# Mutating an antibody Fv against a NepR domain protein

The target is an anti-sigma factor NepR domain-containing protein from Pseudomonadota.

Target sequence: MGQIDPHVYIQQVARRMADPAALQDRKEIETMLDEVEYLYDILDPEMQDGVEQLIAQLRARLEKAV

Starting Fv, with heavy (HC) and light (LC) chains each numbered sequentially: VH: EVQLVESGGGLVQPGGSLRLSCAASGFTFGSYYMHWVRQSPGKGLEWVARIYVPEGIPRYADSVKGRFTISADTSKNTAYLQMNSLRAEDTAIYYCSRTPIYRPGGLDYWGQGTLVTVSS VL: DIQMTQSPILLSASVGDRVTITCRASQDIYRYLAWYQQRTNGSPRLLIYSATKLQSGVPSRFSGSRSGTDFTLTISSLQPEDIADYYCQQDRGDPWTFGAGTKVEIK

In silico complex, binder last:
Amino acid sequence: MGQIDPHVYIQQVARRMADPAALQDRKEIETMLDEVEYLYDILDPEMQDGVEQLIAQLRARLEKAV
Amino acid sequence: EVQLVESGGGLVQPGGSLRLSCAASGFTFGSYYMHWVRQSPGKGLEWVARIYVPEGIPRYADSVKGRFTISADTSKNTAYLQMNSLRAEDTAIYYCSRTPIYRPGGLDYWGQGTLVTVSS
Amino acid sequence: DIQMTQSPILLSASVGDRVTITCRASQDIYRYLAWYQQRTNGSPRLLIYSATKLQSGVPSRFSGSRSGTDFTLTISSLQPEDIADYYCQQDRGDPWTFGAGTKVEIK
Repeated sequence: MGQIDPHVYIQQVARRMADPAALQDRKEIETMLDEVEYLYDILDPEMQDGVEQLIAQLRARLEKAV
Repeated sequence: EVQLVESGGGLVQPGGSLRLSCAASGFTFGSYYMHWVRQSPGKGLEWVARIYVPEGIPRYADSVKGRFTISADTSKNTAYLQMNSLRAEDTAIYYCSRTPIYRPGGLDYWGQGTLVTVSS
Repeated sequence: DIQMTQSPILLSASVGDRVTITCRASQDIYRYLAWYQQRTNGSPRLLIYSATKLQSGVPSRFSGSRSGTDFTLTISSLQPEDIADYYCQQDRGDPWTFGAGTKVEIK
């Protein structure tokens, strides 16, 4: 999806991670990780630490996913 | 000071069992994945297993699934590798290591290793 | 499984030389690549994680870079204490896999 602002997408991902009922599906988490990883490569360095932490949290959520 | 100390290696016949321990100190155990990685002349470095310590969720390399069990005891800050149905190709130095859960990182500390030899 | 093809197998260089070791992944692993140093009779030591990030306590002469599925470890000025084996490792997908290693020696 190349039409959404990367900053807006990252904020949407963070909001969904804050909801314990969201992001239970393995395939959905895997897709989101791939998209965040792509965005990481093109984001400004100042956003990188926050995005790296989000990626680590998504990977941890994946350990539990069905 | 982060420390990881492996123990439990030794000589065992094919089909036998061993239990490895990794005593951890100097960090918050529940903030890390714990891993076992082995090293042999024939296969080099090979990731064996990890455990998501907060919930005890394991993952395994295909070569050890069904034979090895990784576990963790948070009251003792210790990870374990129960190795059953051992084969000659399991002969290796076994290292424990860790990776952060909540931030990026690699296998950032390794123990000294413990030798497992599977031979008739 | 994701194969990590590491080259060269053996690298001989002089003190002060710029040394480059390469690692190619068999599929896209994004930035999920680490480099380790292992001295004789020692355990592996993390040098670089996330392809380019220098681990705390590692000298700044070590650096990592990525171009697609090709990754490099560079030692800007080889020192005698850098005699070791070097391994790359991917943590994108299970099983995590390592390169076969590069032995670095002083000629």

The complexes are computer models, and every binding outcome is predicted from them rather than measured.

## The heavy chain around target Glu63

HC Y33D, in CDR-H1, is predicted to weaken binding sharply. HC Tyr33 rests against target Glu63, while the aspartate variant has no reliable docked position. Replacing a large ring with a negative charge beside a glutamate probably trades packing for repulsion.

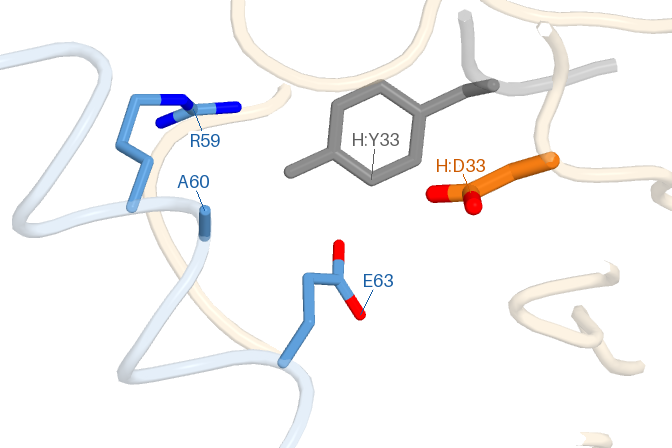
HC Y33D beside target Arg59, Ala60 and Glu63, with the old side chain gray, the new one orange and target residues blue. Only one of the repeated predictions is pictured each time, with dashes for its possible hydrogen bonds; a bond that most other predictions lack is treated as absent in the text.

HC Y52T/P100D is predicted to improve binding and becomes the running best. In CDR-H2, HC Thr52 keeps the tyrosine's contact with target Glu63 but gives up target Lys64. HC position 100, in CDR-H3, makes no lasting contact before or after. Elsewhere, HC Pro104 shifts from target Glu52 to Ala56, HC Arg59 hydrogen-bonds to the target Ala65 backbone, and LC Arg31 pairs with target Asp41. The Fv may be settling differently, though neither mutation can take sole credit.

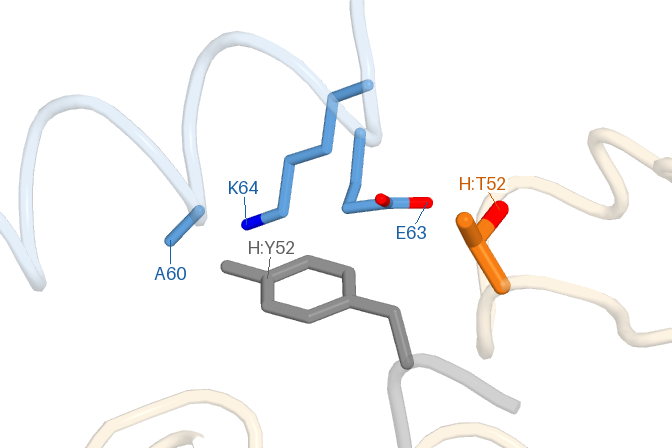
HC Y52T with target Ala60, Glu63 and Lys64.

## CDR-H2 and the light chain's acidic partners

Combining HC R59L with LC Y30W is predicted to impair binding severely. HC Arg59 bonds to the target backbone despite the nearby positive charge of target Arg26. LC Tyr30, in CDR-L1, hydrogen-bonds to target Asp34 and lies against Glu37. Leucine's side chain cannot donate a hydrogen bond and tryptophan may be too bulky, but the model is too uncertain to say which matters.

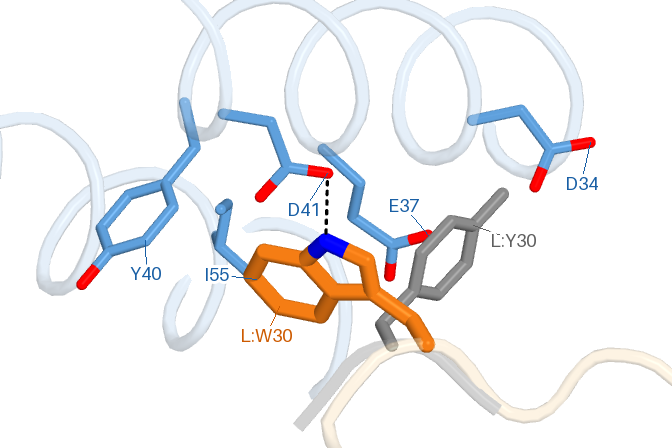
LC Y30W with target Asp34, Glu37 and Tyr40.

HC T52V with LC K53T is predicted to weaken binding greatly, leaving no convincing complex. Valine keeps threonine's shape but removes a hydroxyl near target Glu63. In CDR-L2, losing the lysine removes a salt bridge to target Glu52. Either loss could contribute.

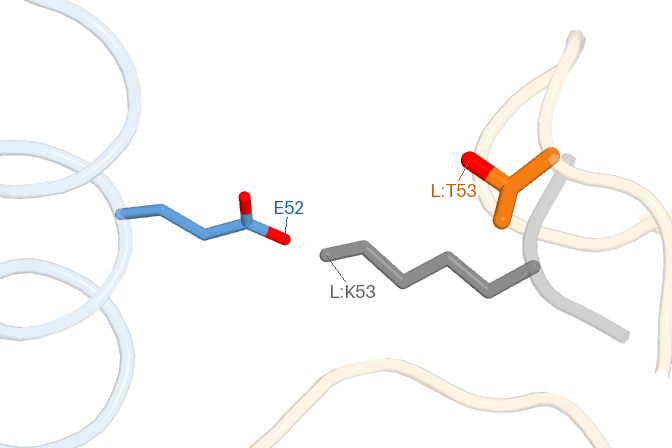
LC K53T with target Glu52.

LC Y32F is predicted to impair binding heavily. LC Tyr32 lies against target Glu37 and Arg59 and hydrogen-bonds to that glutamate. Phenylalanine lacks only the hydroxyl, yet the variant cannot be placed reliably, which suggests this hydrogen bond is an anchor.

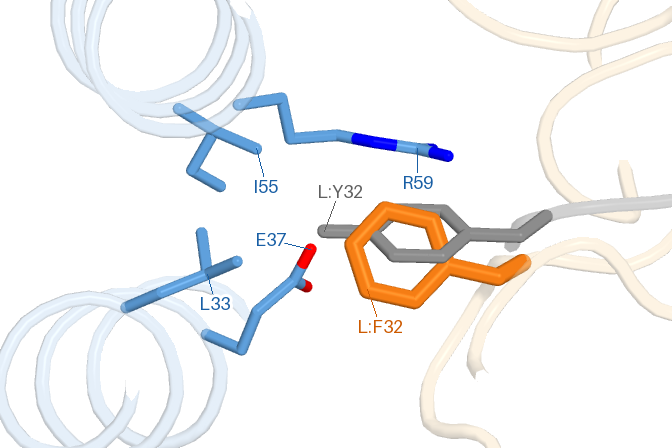
LC Y32F with target Leu33, Glu37, Ile55 and Arg59.

Together, HC R59K and LC K53G are predicted to weaken binding drastically, and the docking becomes uncertain. Lysine retains the charge of HC Arg59 but lacks its reach and branched hydrogen-bonding group, which may matter at the target Ala65 backbone. Glycine removes the salt bridge to target Glu52 and could loosen CDR-L2.

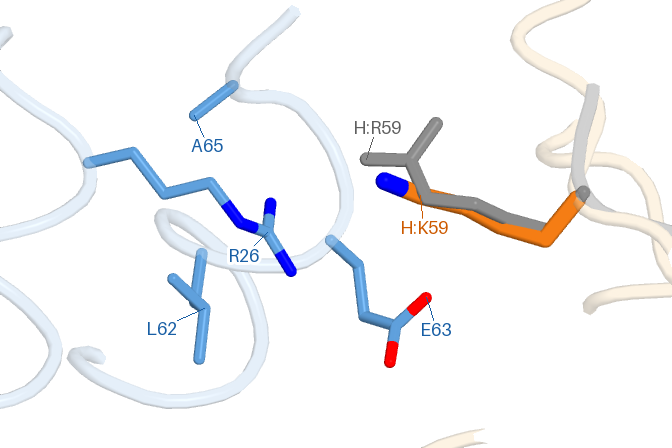
HC R59K with target Arg26, Leu62, Glu63 and Ala65.

LC Y30H is predicted to strengthen binding and joins the running best. Histidine preserves the hydrogen bond to target Asp34 and the contact with Glu37, and now also packs against that aspartate. The smaller polar ring seems to fit this acidic patch more closely, even though LC Arg31 loses its salt bridge to target Asp41.

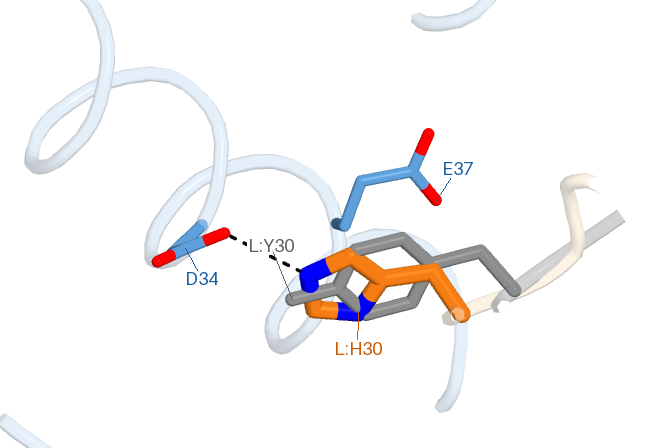
LC Y30H with target Asp34 and Glu37.

## Along the target's C-terminal helix

HC Y33H is predicted to impair binding. Histidine touches target Glu63 as tyrosine does, so the contacts do not explain the drop. A smaller, more polar ring may offer a poorer packing surface here.

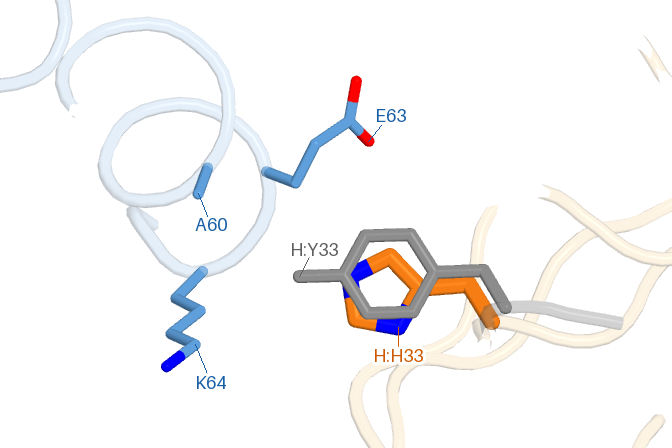
HC Y33H with target Ala60, Glu63 and Lys64.

In CDR-L3, LC D91G is predicted to weaken binding substantially. Glycine keeps the backbone hydrogen bond to target Arg59 but loses the salt bridge to it, and LC His30 stops packing against target Asp34. The backbone bond apparently cannot stand in for the carboxylate.

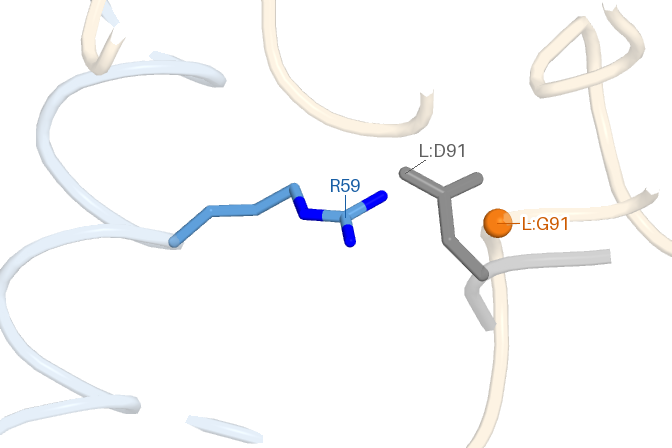
LC D91G with target Arg59.

The CDR-H3 pair HC I101K/P104V is predicted to impair binding. Lysine, like isoleucine, only grazes target Ala56 and Ala60, and valine keeps proline's contacts with target Ala56 and Arg59. The visible loss lies elsewhere, as HC Thr52 leaves target Glu63. Added charge or the loss of proline's rigidity might disturb the neighboring loop.

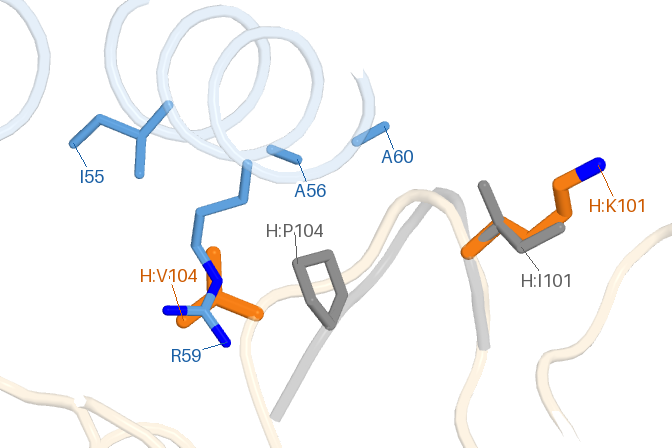
HC I101K/P104V with target Ile55, Ala56, Arg59 and Ala60.

HC I57K/R59L is predicted to weaken binding severely. In the running best, HC Ile57 sits against target Lys64 and Val66, and HC Arg59 is near target Arg26. The variant removes one like-charge pairing but may create another at target Lys64 while sacrificing hydrophobic packing. No dependable binding mode emerges.

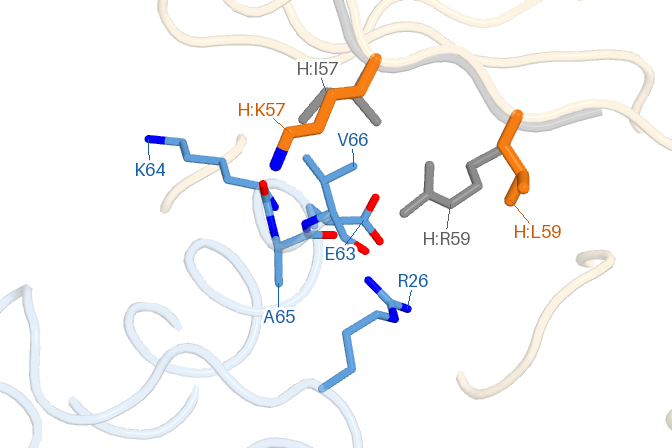
HC I57K/R59L overlaid on the earlier design's pose, with target Arg26, Lys64 and Val66.

With HC E55D/P104R, binding is predicted to weaken greatly, and the Fv's placement is unclear. HC Glu55 packs against target Lys64 and forms a salt bridge with it, which the shorter aspartate may struggle to reach. Arginine in place of HC Pro104 would bring bulk and positive charge next to target Arg59.

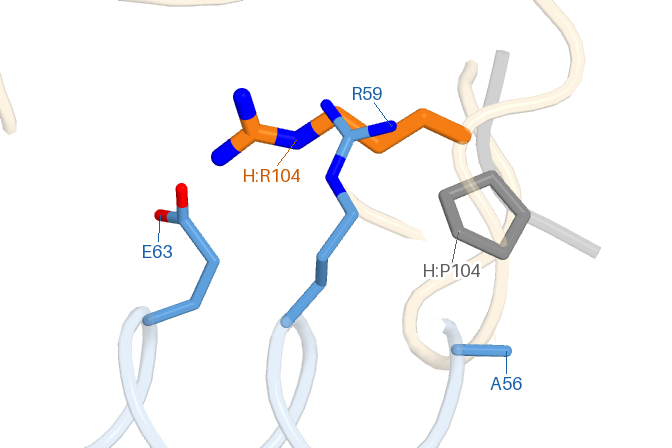
HC P104R overlaid on the earlier design's pose, with target Ala56, Arg59 and Glu63.

## Charge pairs and packing across both chains

LC R31E is predicted to impair binding sharply. LC Arg31 forms a salt bridge with target Glu37 and leans on target Tyr40. The variant has no well-defined complex, plausibly because this acidic surface repels the reversed charge.

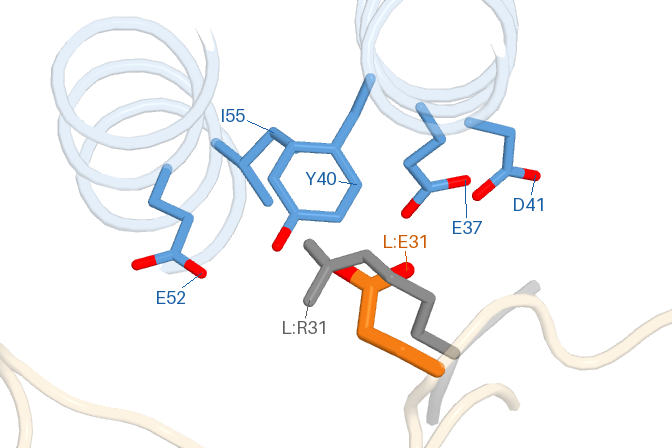
LC R31E with target Glu37, Tyr40, Asp41 and Glu52.

The CDR-H2 variant HC R50Y/R59K is predicted to weaken binding drastically. Tyrosine cannot replace the salt bridge from HC Arg50 to target Glu63, while lysine would keep a positive charge near target Arg26. The lost bridge is a reasonable suspect, but two mutations and an unreliable model leave the cause open.

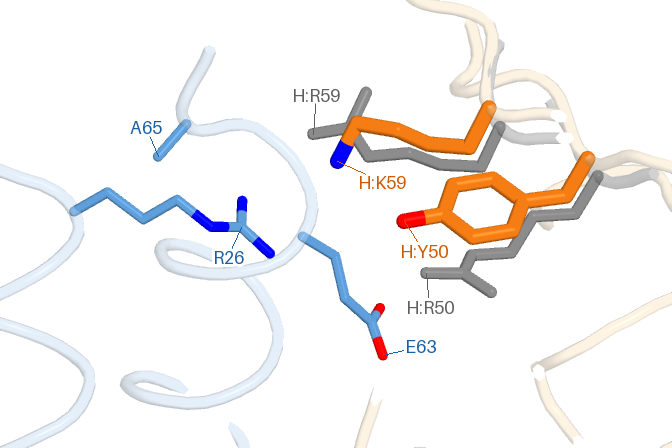
HC R50Y/R59K with target Arg26, Glu63 and Ala65.

LC H30Y/D91E is predicted to impair binding heavily. Restoring tyrosine gives up the extra packing against target Asp34. Glutamate only brushes target Arg59, losing both the salt bridge and the backbone hydrogen bond. HC Pro104 also leaves target Ala56 and Arg59, although HC Arg59 gains a bond to the target Glu63 backbone. Alongside the glycine result, this suggests LC position 91 needs aspartate's length as well as its charge.

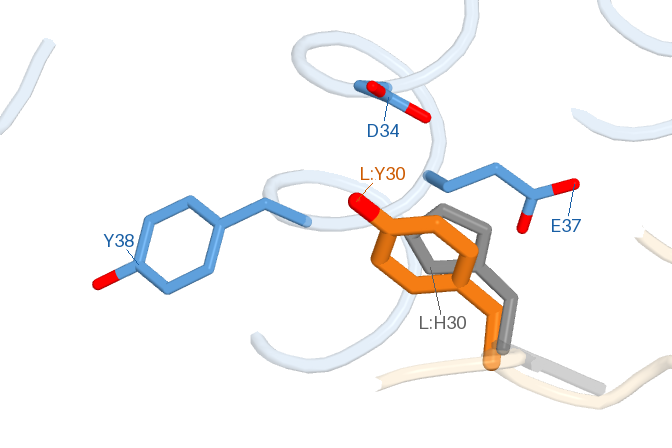
LC H30Y with target Asp34, Glu37 and Tyr38.

In CDR-L1, LC H30R/Y32D is predicted to weaken binding greatly, with no trustworthy docking. It removes both rings that hydrogen-bond to target Asp34 and Glu37. Arginine could in principle suit these acids, but aspartate would likely repel target Glu37 and cannot fill the tyrosine's space.

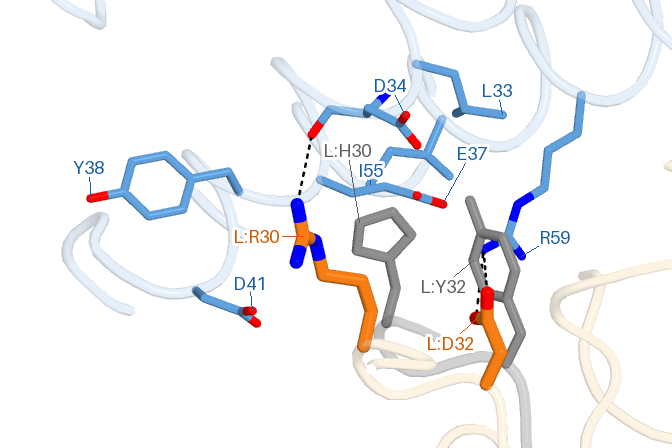
LC H30R/Y32D with target Asp34, Glu37 and Arg59.

HC Y33I with LC R92K is predicted to strengthen binding, giving a new running best. Isoleucine maintains the packing against target Glu63, and lysine maintains the salt bridge to target Asp34. The gains appear in CDR-H3, where HC Ile101 now packs against target Ala60 and Lys64 and HC Tyr102 hydrogen-bonds to that lysine. A compact hydrophobic residue at HC position 33 may let this loop settle closer, but the two mutations' contributions cannot be separated.

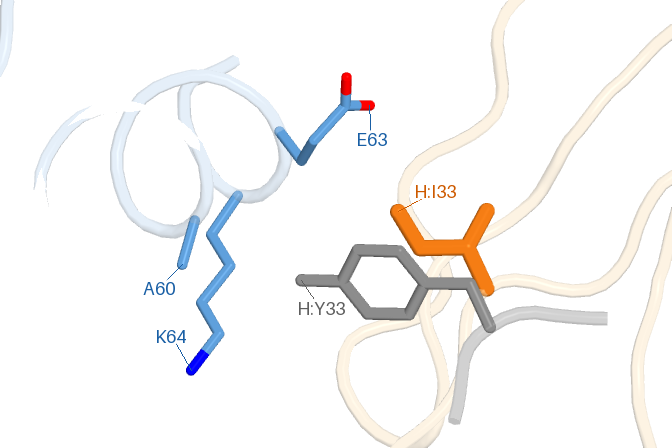
HC Y33I with target Ala60, Glu63 and Lys64.

LC R31L/K53A is predicted to impair binding. Leucine still touches target Tyr40 but loses the arginine's salt bridges to target Glu37 and Glu52, and alanine removes the lysine's bridge to target Glu52. LC His30 also lets go of target Asp34, and HC Pro104 of target Ala56. New contacts, including a bridge from LC Lys92 to target Glu37, apparently fail to compensate.

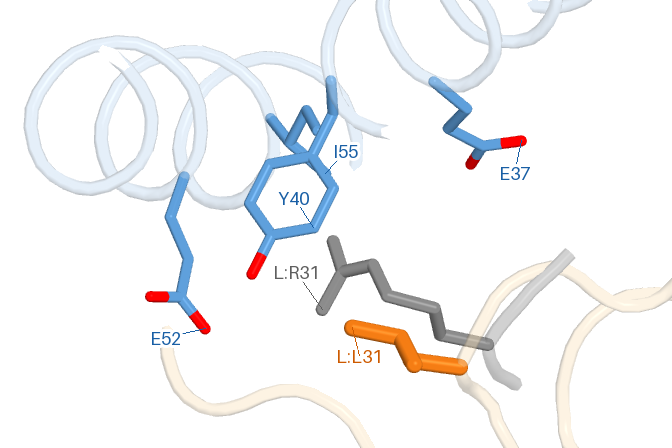
LC R31L with target Glu37, Tyr40, Glu52 and Ile55.

## The whole interface

The best design overall carries HC Y33I/Y52T/P100D and LC Y30H/R92K. Together these are predicted to improve binding greatly over the starting Fv, and the interface is modeled with confidence.

Final sequence: VH: EVQLVESGGGLVQPGGSLRLSCAASGFTFGSYIMHWVRQSPGKGLEWVARITVPEGIPRYADSVKGRFTISADTSKNTAYLQMNSLRAEDTAIYYCSRTDIYRPGGLDYWGQGTLVTVSS VL: DIQMTQSPILLSASVGDRVTITCRASQDIHRYLAWYQQRTNGSPRLLIYSATKLQSGVPSRFSGSRSGTDFTLTISSLQPEDIADYYCQQDKGDPWTFGAGTKVEIK

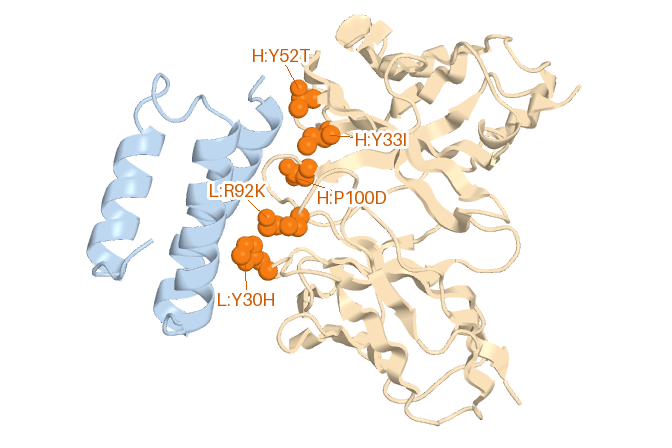
The final complex, with the target pale blue, the Fv pale orange and mutated side chains as orange spheres.

Against the target's acidic patch, the predictions favor positive charges and polar rings. LC Arg31, Lys53, Arg66 and Lys92 supply salt bridges across target Asp34, Glu37, Asp41 and Glu52, while LC His30 and Tyr32 combine packing with hydrogen bonds.

Along the C-terminal helix, they favor matched charges: LC Asp91 with target Arg59, HC Arg50 with target Glu63, and HC Glu55 with target Lys64. Compact side chains at HC Ile33, Thr52, Ile57, Ile101 and Pro104 provide the surrounding packing. HC Arg59 looks worth keeping for its bonds to the target backbone, although it is never mutated alone.

The predictions argue against placing acids near the target's glutamates, removing salt bridges or adding positive charge beside target Arg59 and Lys64. Even conservative swaps deserve caution where a hydroxyl or side-chain length appears to matter, as at LC Tyr32 and Asp91.